The binder covers a largely helical surface of a DUF3795 domain-containing protein, where isoleucines lie among charged lysines and glutamates, and a neighboring loop offers hydrogen-bond partners.

Target sequence: MNNICIAPCGVICDICLGYQREKNKCVGCLSTGNKPYHCTVCSIKSCAEKKGNEELLCYDCNKFPCRRIKNLDKRYTLKYGESPIQNLNKIKEIGLQHFIEIEKKKWRCNKCGQLFCVHRELCLNCGNKNEHFPKIIN

The binder is a nanobody (VHH) of 113 residues, starting from this sequence: QVQLVESGGGLVQPGRSLRLSCAASGYISSSSDMAWYRQAPGKQRELVASIFSNGNAYYADSVKGRFTISRDNGKNTVYLQMNSLKPEDTAVYYCNVDNGRYWGQGTQVTVSS

Predicted starting complex, target first:
């Protein structure tokens, strides 16, 4: 895998279940094609503050982190231990190219070399445990 | 509330070693990423190394082969072993947890020729 697709909100498409699966496969947030319905009507991607530039990353907005991004971040962190806001802040801190290099190493399954899925406890390819997935806390 | 406290910085001669430690107070998820950043005078802060919950690590090219990041989840501590130190490694080193969520105050590392 050469490039990781990063959504404007900071979600990494390459570790998304919809992107990794074979049936009803998502083509990625910024690509034209099949997507889950909620992605086709995404208010973050089509946000008026982007002034028609859907590729603009949210950390460039004067209102960042806005309520929409905070709500997404809270849900993603709670369910999956992954923070789109932290991803965007890291991109701002170190640049997109270095961020991609780091995330490839982070999400590489240490058994089979494929990427873990952020939405699953087990690697979709080999079943190895995804240690990034949140554990139950008392 | 999580606080990060770095230690182990100091003044050393080129070629010598230092070991940095960063202890977290409060709850840190076992899935949290931990990292070391550094900032030299007049430069932007840069990532030095990251360690992930599964033990995978990332190193900046400038330190690869010389620095080793490790973590002790039982102690909520991340370490940076810095070998073969160069004057270019002179910087304030910052501990970071969860990709910018928590930062330490920094520890000075000075490598004088």
């Amino acid at each position: 895998m050469n490039n990781i697709c990063i959504a404007p909100c900071g979600v990494i498409c390459d570790i998304c279940l919809g992107y990794q699966r074979e049936k009803n496969k998502c083509v990625g947030c910024l690509s034209t094609g099949n997507k889950p319905y909620h992605c086709t009507v995404c208010s973050i991607k089509s946000c008026a503050e982007k002034k028609g530039n859907e590729e603009l990353l949210c950390y460039d907005c004067n209102k960042f982190p806005c309520r929409r991004i905070k709500n997404l971040d809270k849900r993603y962190t709670l369910k999956y231990g992954e923070s789109p806001i932290q991803n965007l802040n890291k991109i701002k801190e170190i640049g997109l190219q270095h961020f991609i290099e780091i995330e490839k190493k982070k999400w590489r399954c240490n058994k089979c070399g494929q990427l873990f899925c952020v939405h699953r406890e087990l690697c979709l390819n080999c079943g190895n445990k995804n240690e990034h997935f949140p554990k139950i806390i008392n | 509330q999580v606080q990060l406290v770095e230690s182990g910085g100091g003044l050393v001669q080129p070629g010598r070693s230092l070991r940095l430690s960063c202890a977290a107070s409060g709850y840190i998820s076992s899935s949290s990423d931990m990292a070391w950043y550094r900032q030299a005078p007049g430069k932007q802060r840069e990532l030095v190394a990251s360690i992930f919950s599964n033990g995978n690590a990332y190193y900046a090219d400038s330190v690869k082969g010389r620095f080793t990041i490790s973590r002790d989840n039982g102690k909520n501590t991340v370490y940076l072993q810095m070998n073969s130190l160069k004057p270019e490694d002179t910087a304030v080193y910052y501990c970071n947890v969860d990709n910018g969520r928590y930062w330490g105050q920094g520890t000075q590392v000075t490598v004088s020729s």

Numbering is sequential along each chain and follows no antibody scheme. Every structure, gain, loss and unchanged result described here is a computational estimate rather than a measurement.

At the start, the binder's CDR2 rests F52 and Y58 against the helix carrying target I102 and K105, while binder S53 and N54 reach the target loop at E131 and H132. In CDR1, D33 forms a salt bridge with target K106, and in CDR3, N99 meets target Q86 and K90. Framework residues Y37 and R45 engage target E93. Each trial is compared with the baseline, the best design so far.

## Trial 1: N56T

N56T in CDR2 is predicted to be harmless, with no real gain. The asparagine hydrogen-bonds to the backbone of target K105 and R108, whereas threonine simply lies against K105. These bonds therefore seem replaceable in the starting design, which remains the baseline.

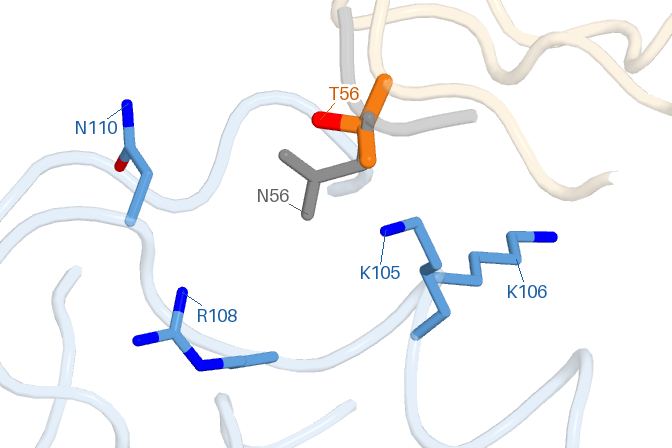
N56T is shown with the old side chain in gray, the new one in orange, and target K105, K106, R108 and N110 in blue. Dashes in these pictures mark polar contacts in a single prediction; some don't hold up in repeat predictions, and the text doesn't count them.

## Trial 2: S31W/N54G/D98Y

The combination S31W/N54G/D98Y, one mutation in each CDR, is predicted to be harmful and is dropped. In the baseline, binder S31 rests on target H132, binder N54 on target E131, and binder D98 grazes target Q86. The variant cannot be placed reliably on the target, so there are no new contacts to explain the loss.

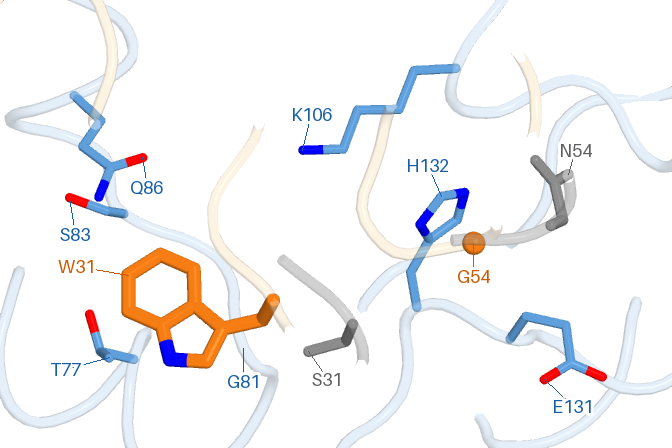
N54G and S31W appear with target T77, Q86, E131 and H132.

## Trial 3: S30Q/N54H/Y58N

Prediction marks S30Q/N54H/Y58N as harmful, and the baseline stands. Binder S30 only brushes target K135 and binder N54 touches target E131, but binder Y58 spreads across target E101, I102 and K105. No dependable pose emerges for the variant. Losing the broad tyrosine ring is a plausible cause, though three simultaneous mutations cannot establish it.

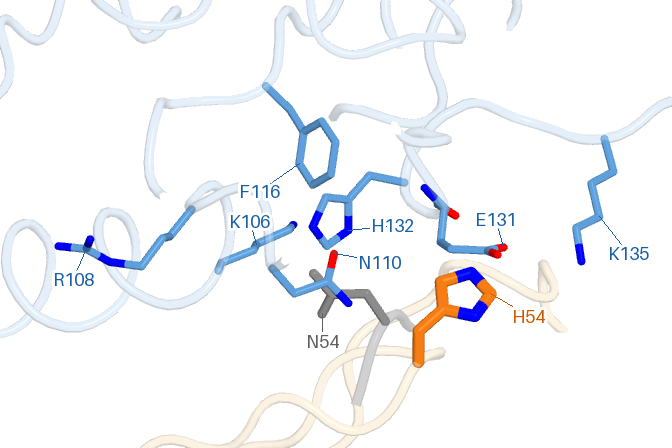
N54H is overlaid on the baseline pose near target K106, E131 and H132.

## Trial 4: Y27M

Y27M in CDR1 is predicted to be neutral and is not kept. Neither tyrosine nor methionine holds a steady contact with the target, which probably explains why a flexible chain can replace an aromatic ring here.

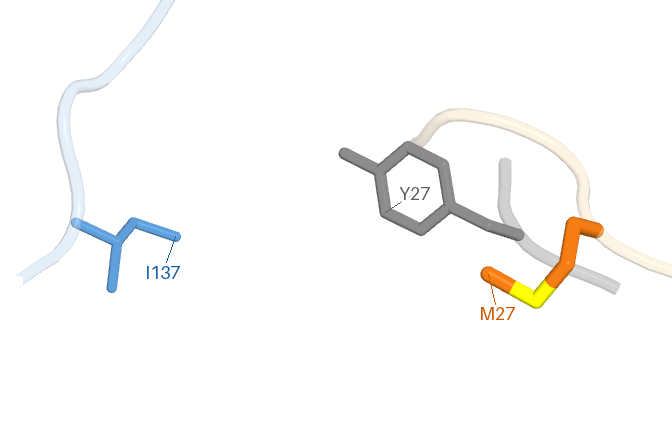
Y27M is drawn with target I137.

## Trial 5: Y27E/S53W/N99R

Together, Y27E/S53W/N99R are predicted to be harmful and are discarded. Binder Y27 has no lasting contact, but binder S53 hydrogen-bonds to target H132 and the E131 backbone, and binder N99 to target K90. The variant has no trustworthy pose. Tryptophan may crowd the target loop, or arginine may be repelled by the lysine.

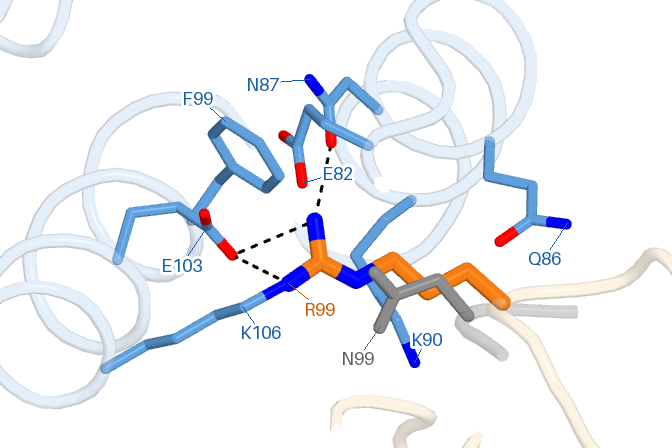
N99R is shown among target Q86, K90 and E103.

## Trial 6: S53H/N56G/A57T

A harmful effect is predicted for S53H/N56G/A57T, so the starting design stays. Within CDR2, S53 bonds to the target loop, N56 bonds to the target backbone, and A57 skims target K105. The variant's placement is uncertain. Disturbing two hydrogen-bonding positions at once may cost more than changing N56 alone.

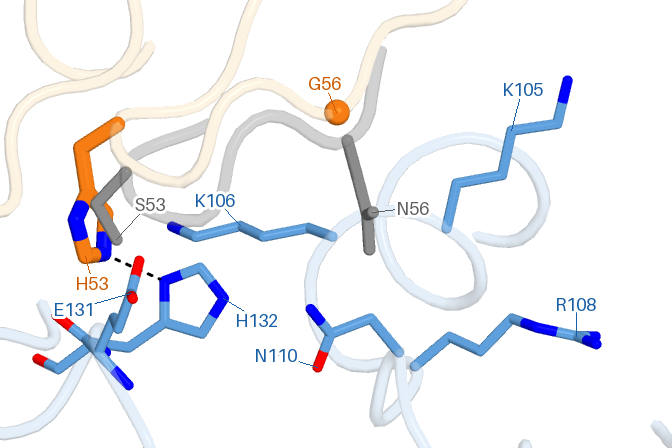
S53H and N56G appear beside target K105, R108, E131 and H132.

## Trial 7: S31W/S32Q/D98Y

S31W/S32Q/D98Y is predicted to be helpful and becomes the baseline. Where binder S31 touched target H132, the tryptophan covers a different patch, made of target T77, G81, E82, S83 and Q86. A large, flat ring can suit such a surface, because small residues leave room to approach the backbone. Binder Q32 gains a glancing contact with target Q86, and Y98 touches that residue as lightly as the aspartate did.

Elsewhere, framework Y37 picks up target I94. On the other side of the balance, binder N54 leaves target E131, binder N56 loses its bonds to the target backbone, and binder D33 approaches the like charge of target E103. The tryptophan makes the most visible change, but the gain belongs to the three mutations as a group.

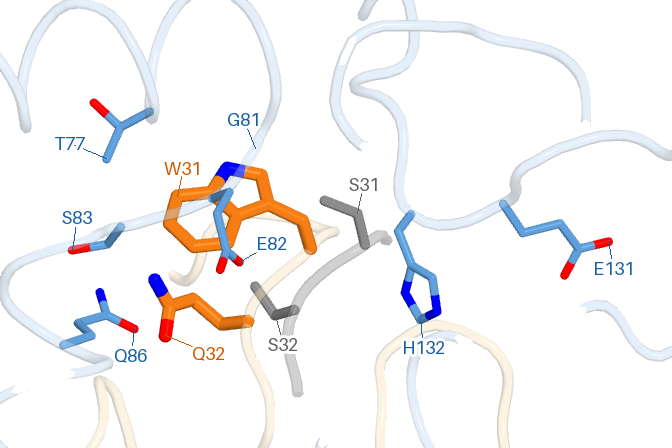
S31W and S32Q are drawn with target T77, G81, E82, S83 and Q86.

## Trial 8: N54G

On its own, N54G is predicted to be very helpful, and it is carried forward. The asparagine leaned against target H132, whereas glycine hydrogen-bonds to it through the binder backbone. Lacking a side chain, glycine may let CDR2 turn more tightly or approach more closely. Binder D33 also gains packing and hydrogen bonds with target Q86. Some contacts go: binder W31 with target E82, binder N99 with target Q86, and the bond from binder Y58 to target E101.

This baseline differs from the harmful variant of trial 2 only by S32Q. Glutamine at binder position 32 therefore matters in this combination, although its faint contact does not explain why.

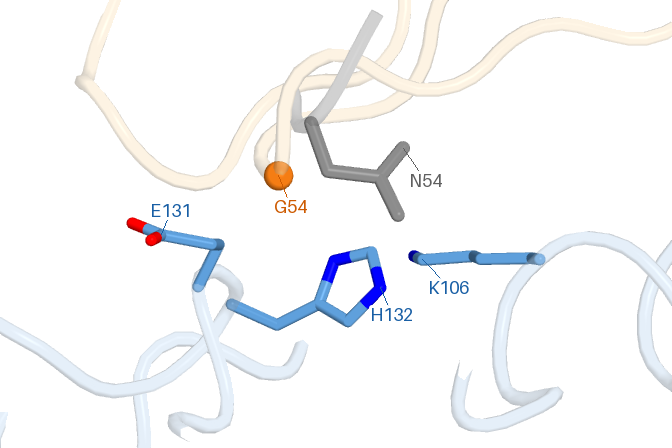
N54G is shown next to target K106, E131 and H132.

## Trial 9: S53K/N56Q/Y98D

The prediction for S53K/N56Q/Y98D is strongly harmful, and none is kept. In the baseline, binder S53 bonds to target H132, and binder N56 now bonds to the backbone of target K105 and K106. Binder Y98 lies against target K90 while its backbone bonds to target N89. The variant yields no reliable pose, leaving each mutation's share unclear.

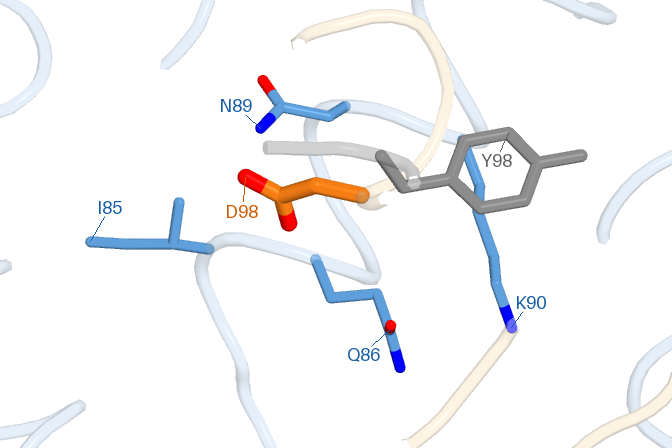
Y98D is overlaid on the baseline pose with target I85, Q86, N89 and K90.

## Trial 10: F52Y/G54I/N56H

F52Y/G54I/N56H is predicted to be very harmful and is set aside. The binder adopts a different pose. Its residue 52 leaves target I102 and K106 for I94, G95 and a bond to the K92 backbone. Binder I54 has no steady contact, and binder H56 trades the asparagine's bonds for a light touch on target E93 and I94. A branched side chain in place of glycine may disrupt CDR2, but the other mutations could contribute.

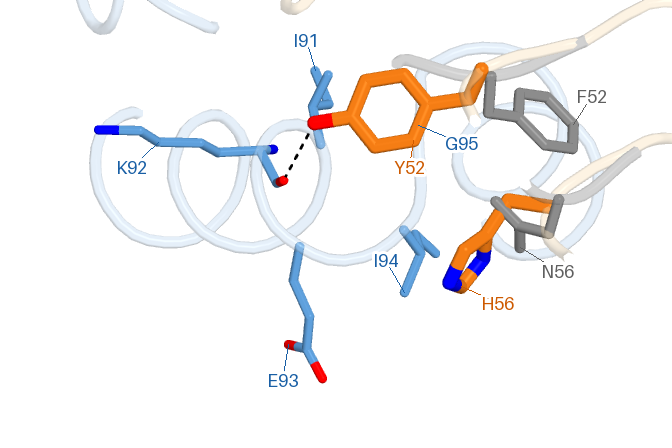
F52Y and N56H appear with target K92, E93, I94 and G95.

## Trial 11: G54L/N56S/Y98M

Making G54L/N56S/Y98M is predicted to be severely harmful, so the baseline holds. The replaced residues hydrogen-bond to target H132, the K105 and K106 backbone, and N89, respectively, and the variant finds no convincing placement. This fits a preference for glycine at binder position 54, without isolating it.

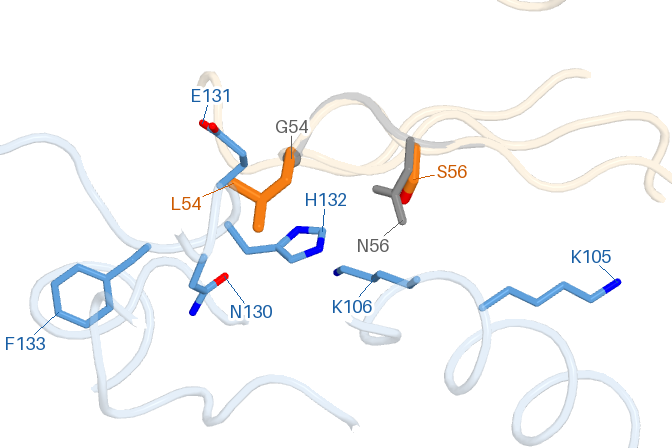
G54L and N56S are overlaid on the baseline pose near target K105, K106 and H132.

## Trial 12: Y58T

The single mutation Y58T is predicted to be highly harmful and is rejected. The tyrosine lies across target I102 and K105 and now hydrogen-bonds to target H98. With threonine, the pose is unresolved. Threonine retains a hydroxyl group, but probably lacks the reach and area to cover the isoleucine and the lysine's hydrocarbon stem.

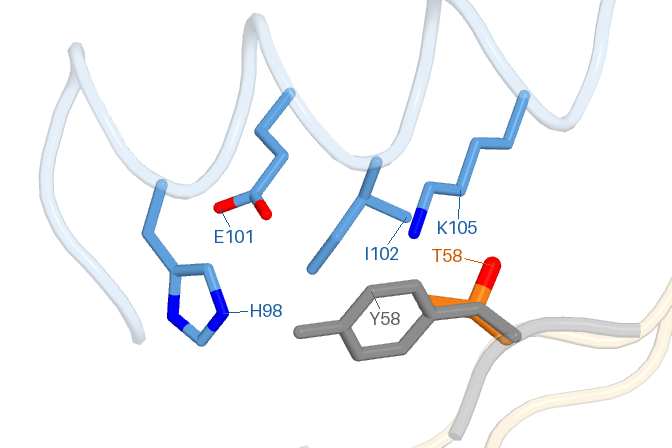
Y58T is overlaid on the baseline pose beside target H98, E101, I102 and K105.

## Trial 13: G100P

A helpful effect is predicted for G100P in CDR3, which joins the baseline. Glycine only grazed target N89, and proline has no steady target contact. The gains appear elsewhere: binder N99 hydrogen-bonds to target D73 and S83, and the backbone of binder W31 bonds to target Q86. Proline restricts backbone rotation, so it may hold CDR3 in a shape that presents its neighbor better.

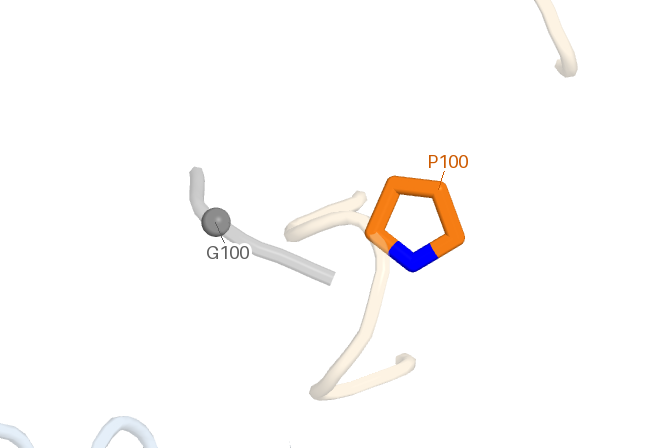
G100P is shown with no target residue near enough to draw.

## Trial 14: S53K

S53K alone is predicted to be very harmful and is not adopted. The serine's hydrogen bond to target H132 disappears, and the binder takes another pose, in which the lysine pairs with target D60. A long, charged side chain probably fits poorly where serine sat, and a new salt bridge need not improve the interface as a whole. This mutation could be enough to account for trial 9.

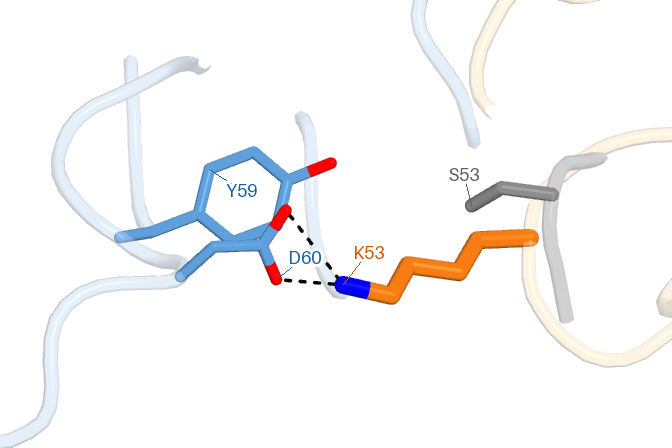
S53K is drawn with target Y59 and D60.

## Trial 15: D33Y

In CDR1, D33Y is predicted to be strongly harmful, leaving the baseline unchanged. The aspartate forms salt bridges with target K90 and K106 and hydrogen-bonds to target Q86, apparently outweighing the nearby negative charge of target E103. The variant cannot be positioned with confidence. Tyrosine removes the charge and adds bulk, and either could be responsible.

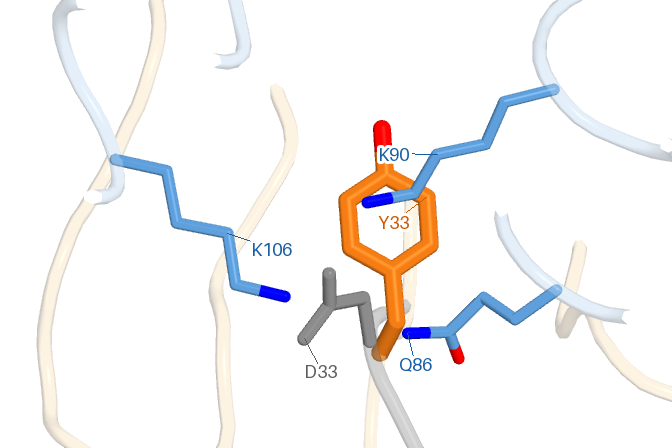
D33Y is overlaid on the baseline pose among target Q86, K90 and K106.

## Trial 16: W31R/D33T/S53G

As a set, W31R/D33T/S53G is predicted to be severely harmful and is dropped. It removes the ring covering target T77, G81 and S83, the charge pairing with target K90 and K106, and the hydroxyl bonding to target H132. No credible pose remains, and the three losses cannot be separated.

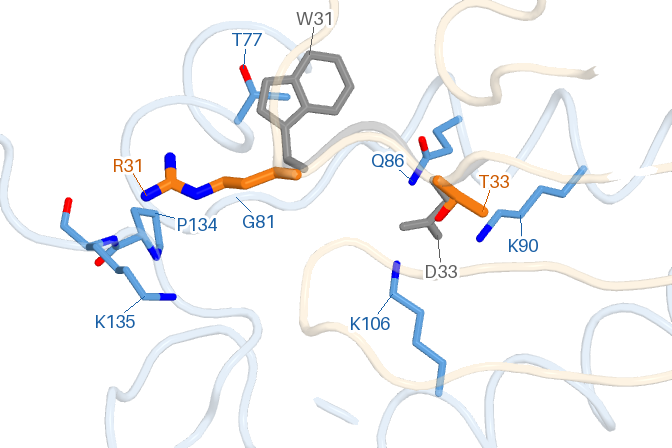
W31R and D33T are overlaid on the baseline pose with target T77, G81, Q86, K90 and K106.

## Trial 17: Y58R

Prediction rates Y58R as very harmful, so tyrosine stays. Its contacts with target H98, I102 and K105 give way to an uncertain pose. Arginine is long, but would bring positive charge near the lysine. Since threonine also fares badly, the simpler inference is that this site favors the aromatic ring.

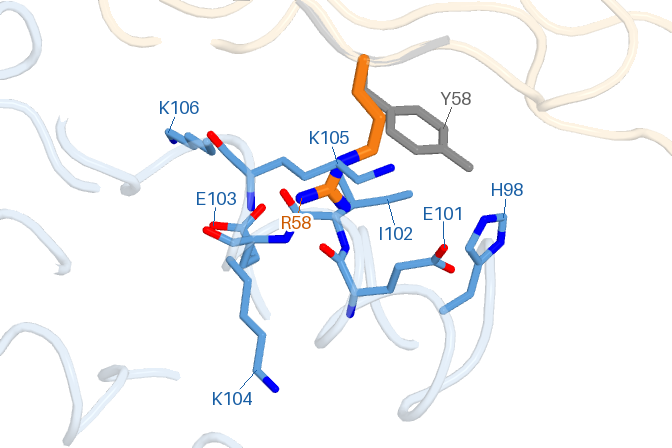
Y58R is overlaid on the baseline pose near target H98, I102 and K105.

## Trial 18: D33H

D33H is predicted to be highly harmful and is discarded. The aspartate's network with target Q86, K90 and K106 has no reliably modelled counterpart in the variant. Histidine, like tyrosine, can hydrogen-bond, but both are bulkier than aspartate and lack its negative charge. The site appears to favor a compact acid.

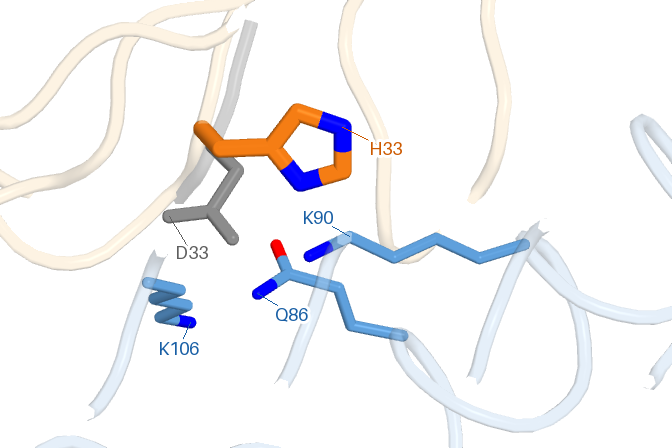
D33H is overlaid on the baseline pose beside target Q86, K90 and K106.

## What the target wants from a binder

The best design is the baseline from trial 13, carrying S31W/S32Q/N54G/D98Y/G100P. It is predicted to be far better than the start, and its interface is modelled with confidence.

Final sequence: QVQLVESGGGLVQPGRSLRLSCAASGYISSWQDMAWYRQAPGKQRELVASIFSGGNAYYADSVKGRFTISRDNGKNTVYLQMNSLKPEDTAVYYCNVYNPRYWGQGTQVTVSS

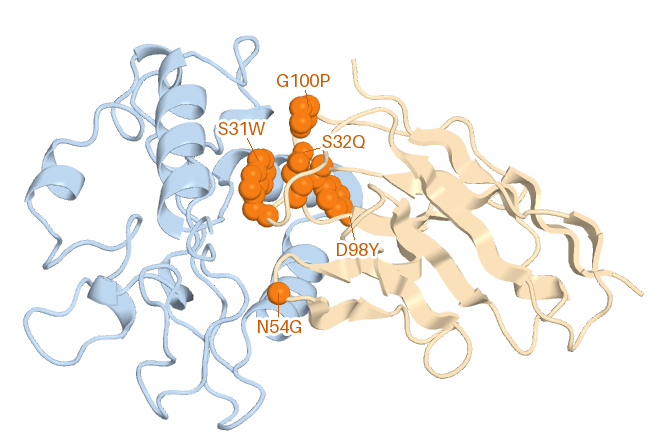
The whole final complex shows the target in pale blue and the binder in pale orange, with side chains that differ from the start as orange spheres.

In CDR1, the predictions favor aspartate at position 33, between target K90 and K106. They also favor tryptophan at 31, over target T77, G81 and S83, as part of a group with Q32 and CDR3's Y98. In CDR2, they favor small residues facing target H132, serine at 53 and glycine at 54, along with tyrosine at 58 across target I102 and K105. In CDR3, they favor proline at 100, probably for loop shape, beside a hydrogen-bonding N99.

Binder F52 covers target I102 and K106, while binder Y37, R45, R101 and W103 surround target E93, though none of these is tested alone. Binder positions 27 and 56 tolerate methionine and threonine, respectively, at least in the starting design. The predictions argue against replacing the acid at binder position 33 with a ring, putting large side chains at 53 or 54, and removing the aromatic ring at 58.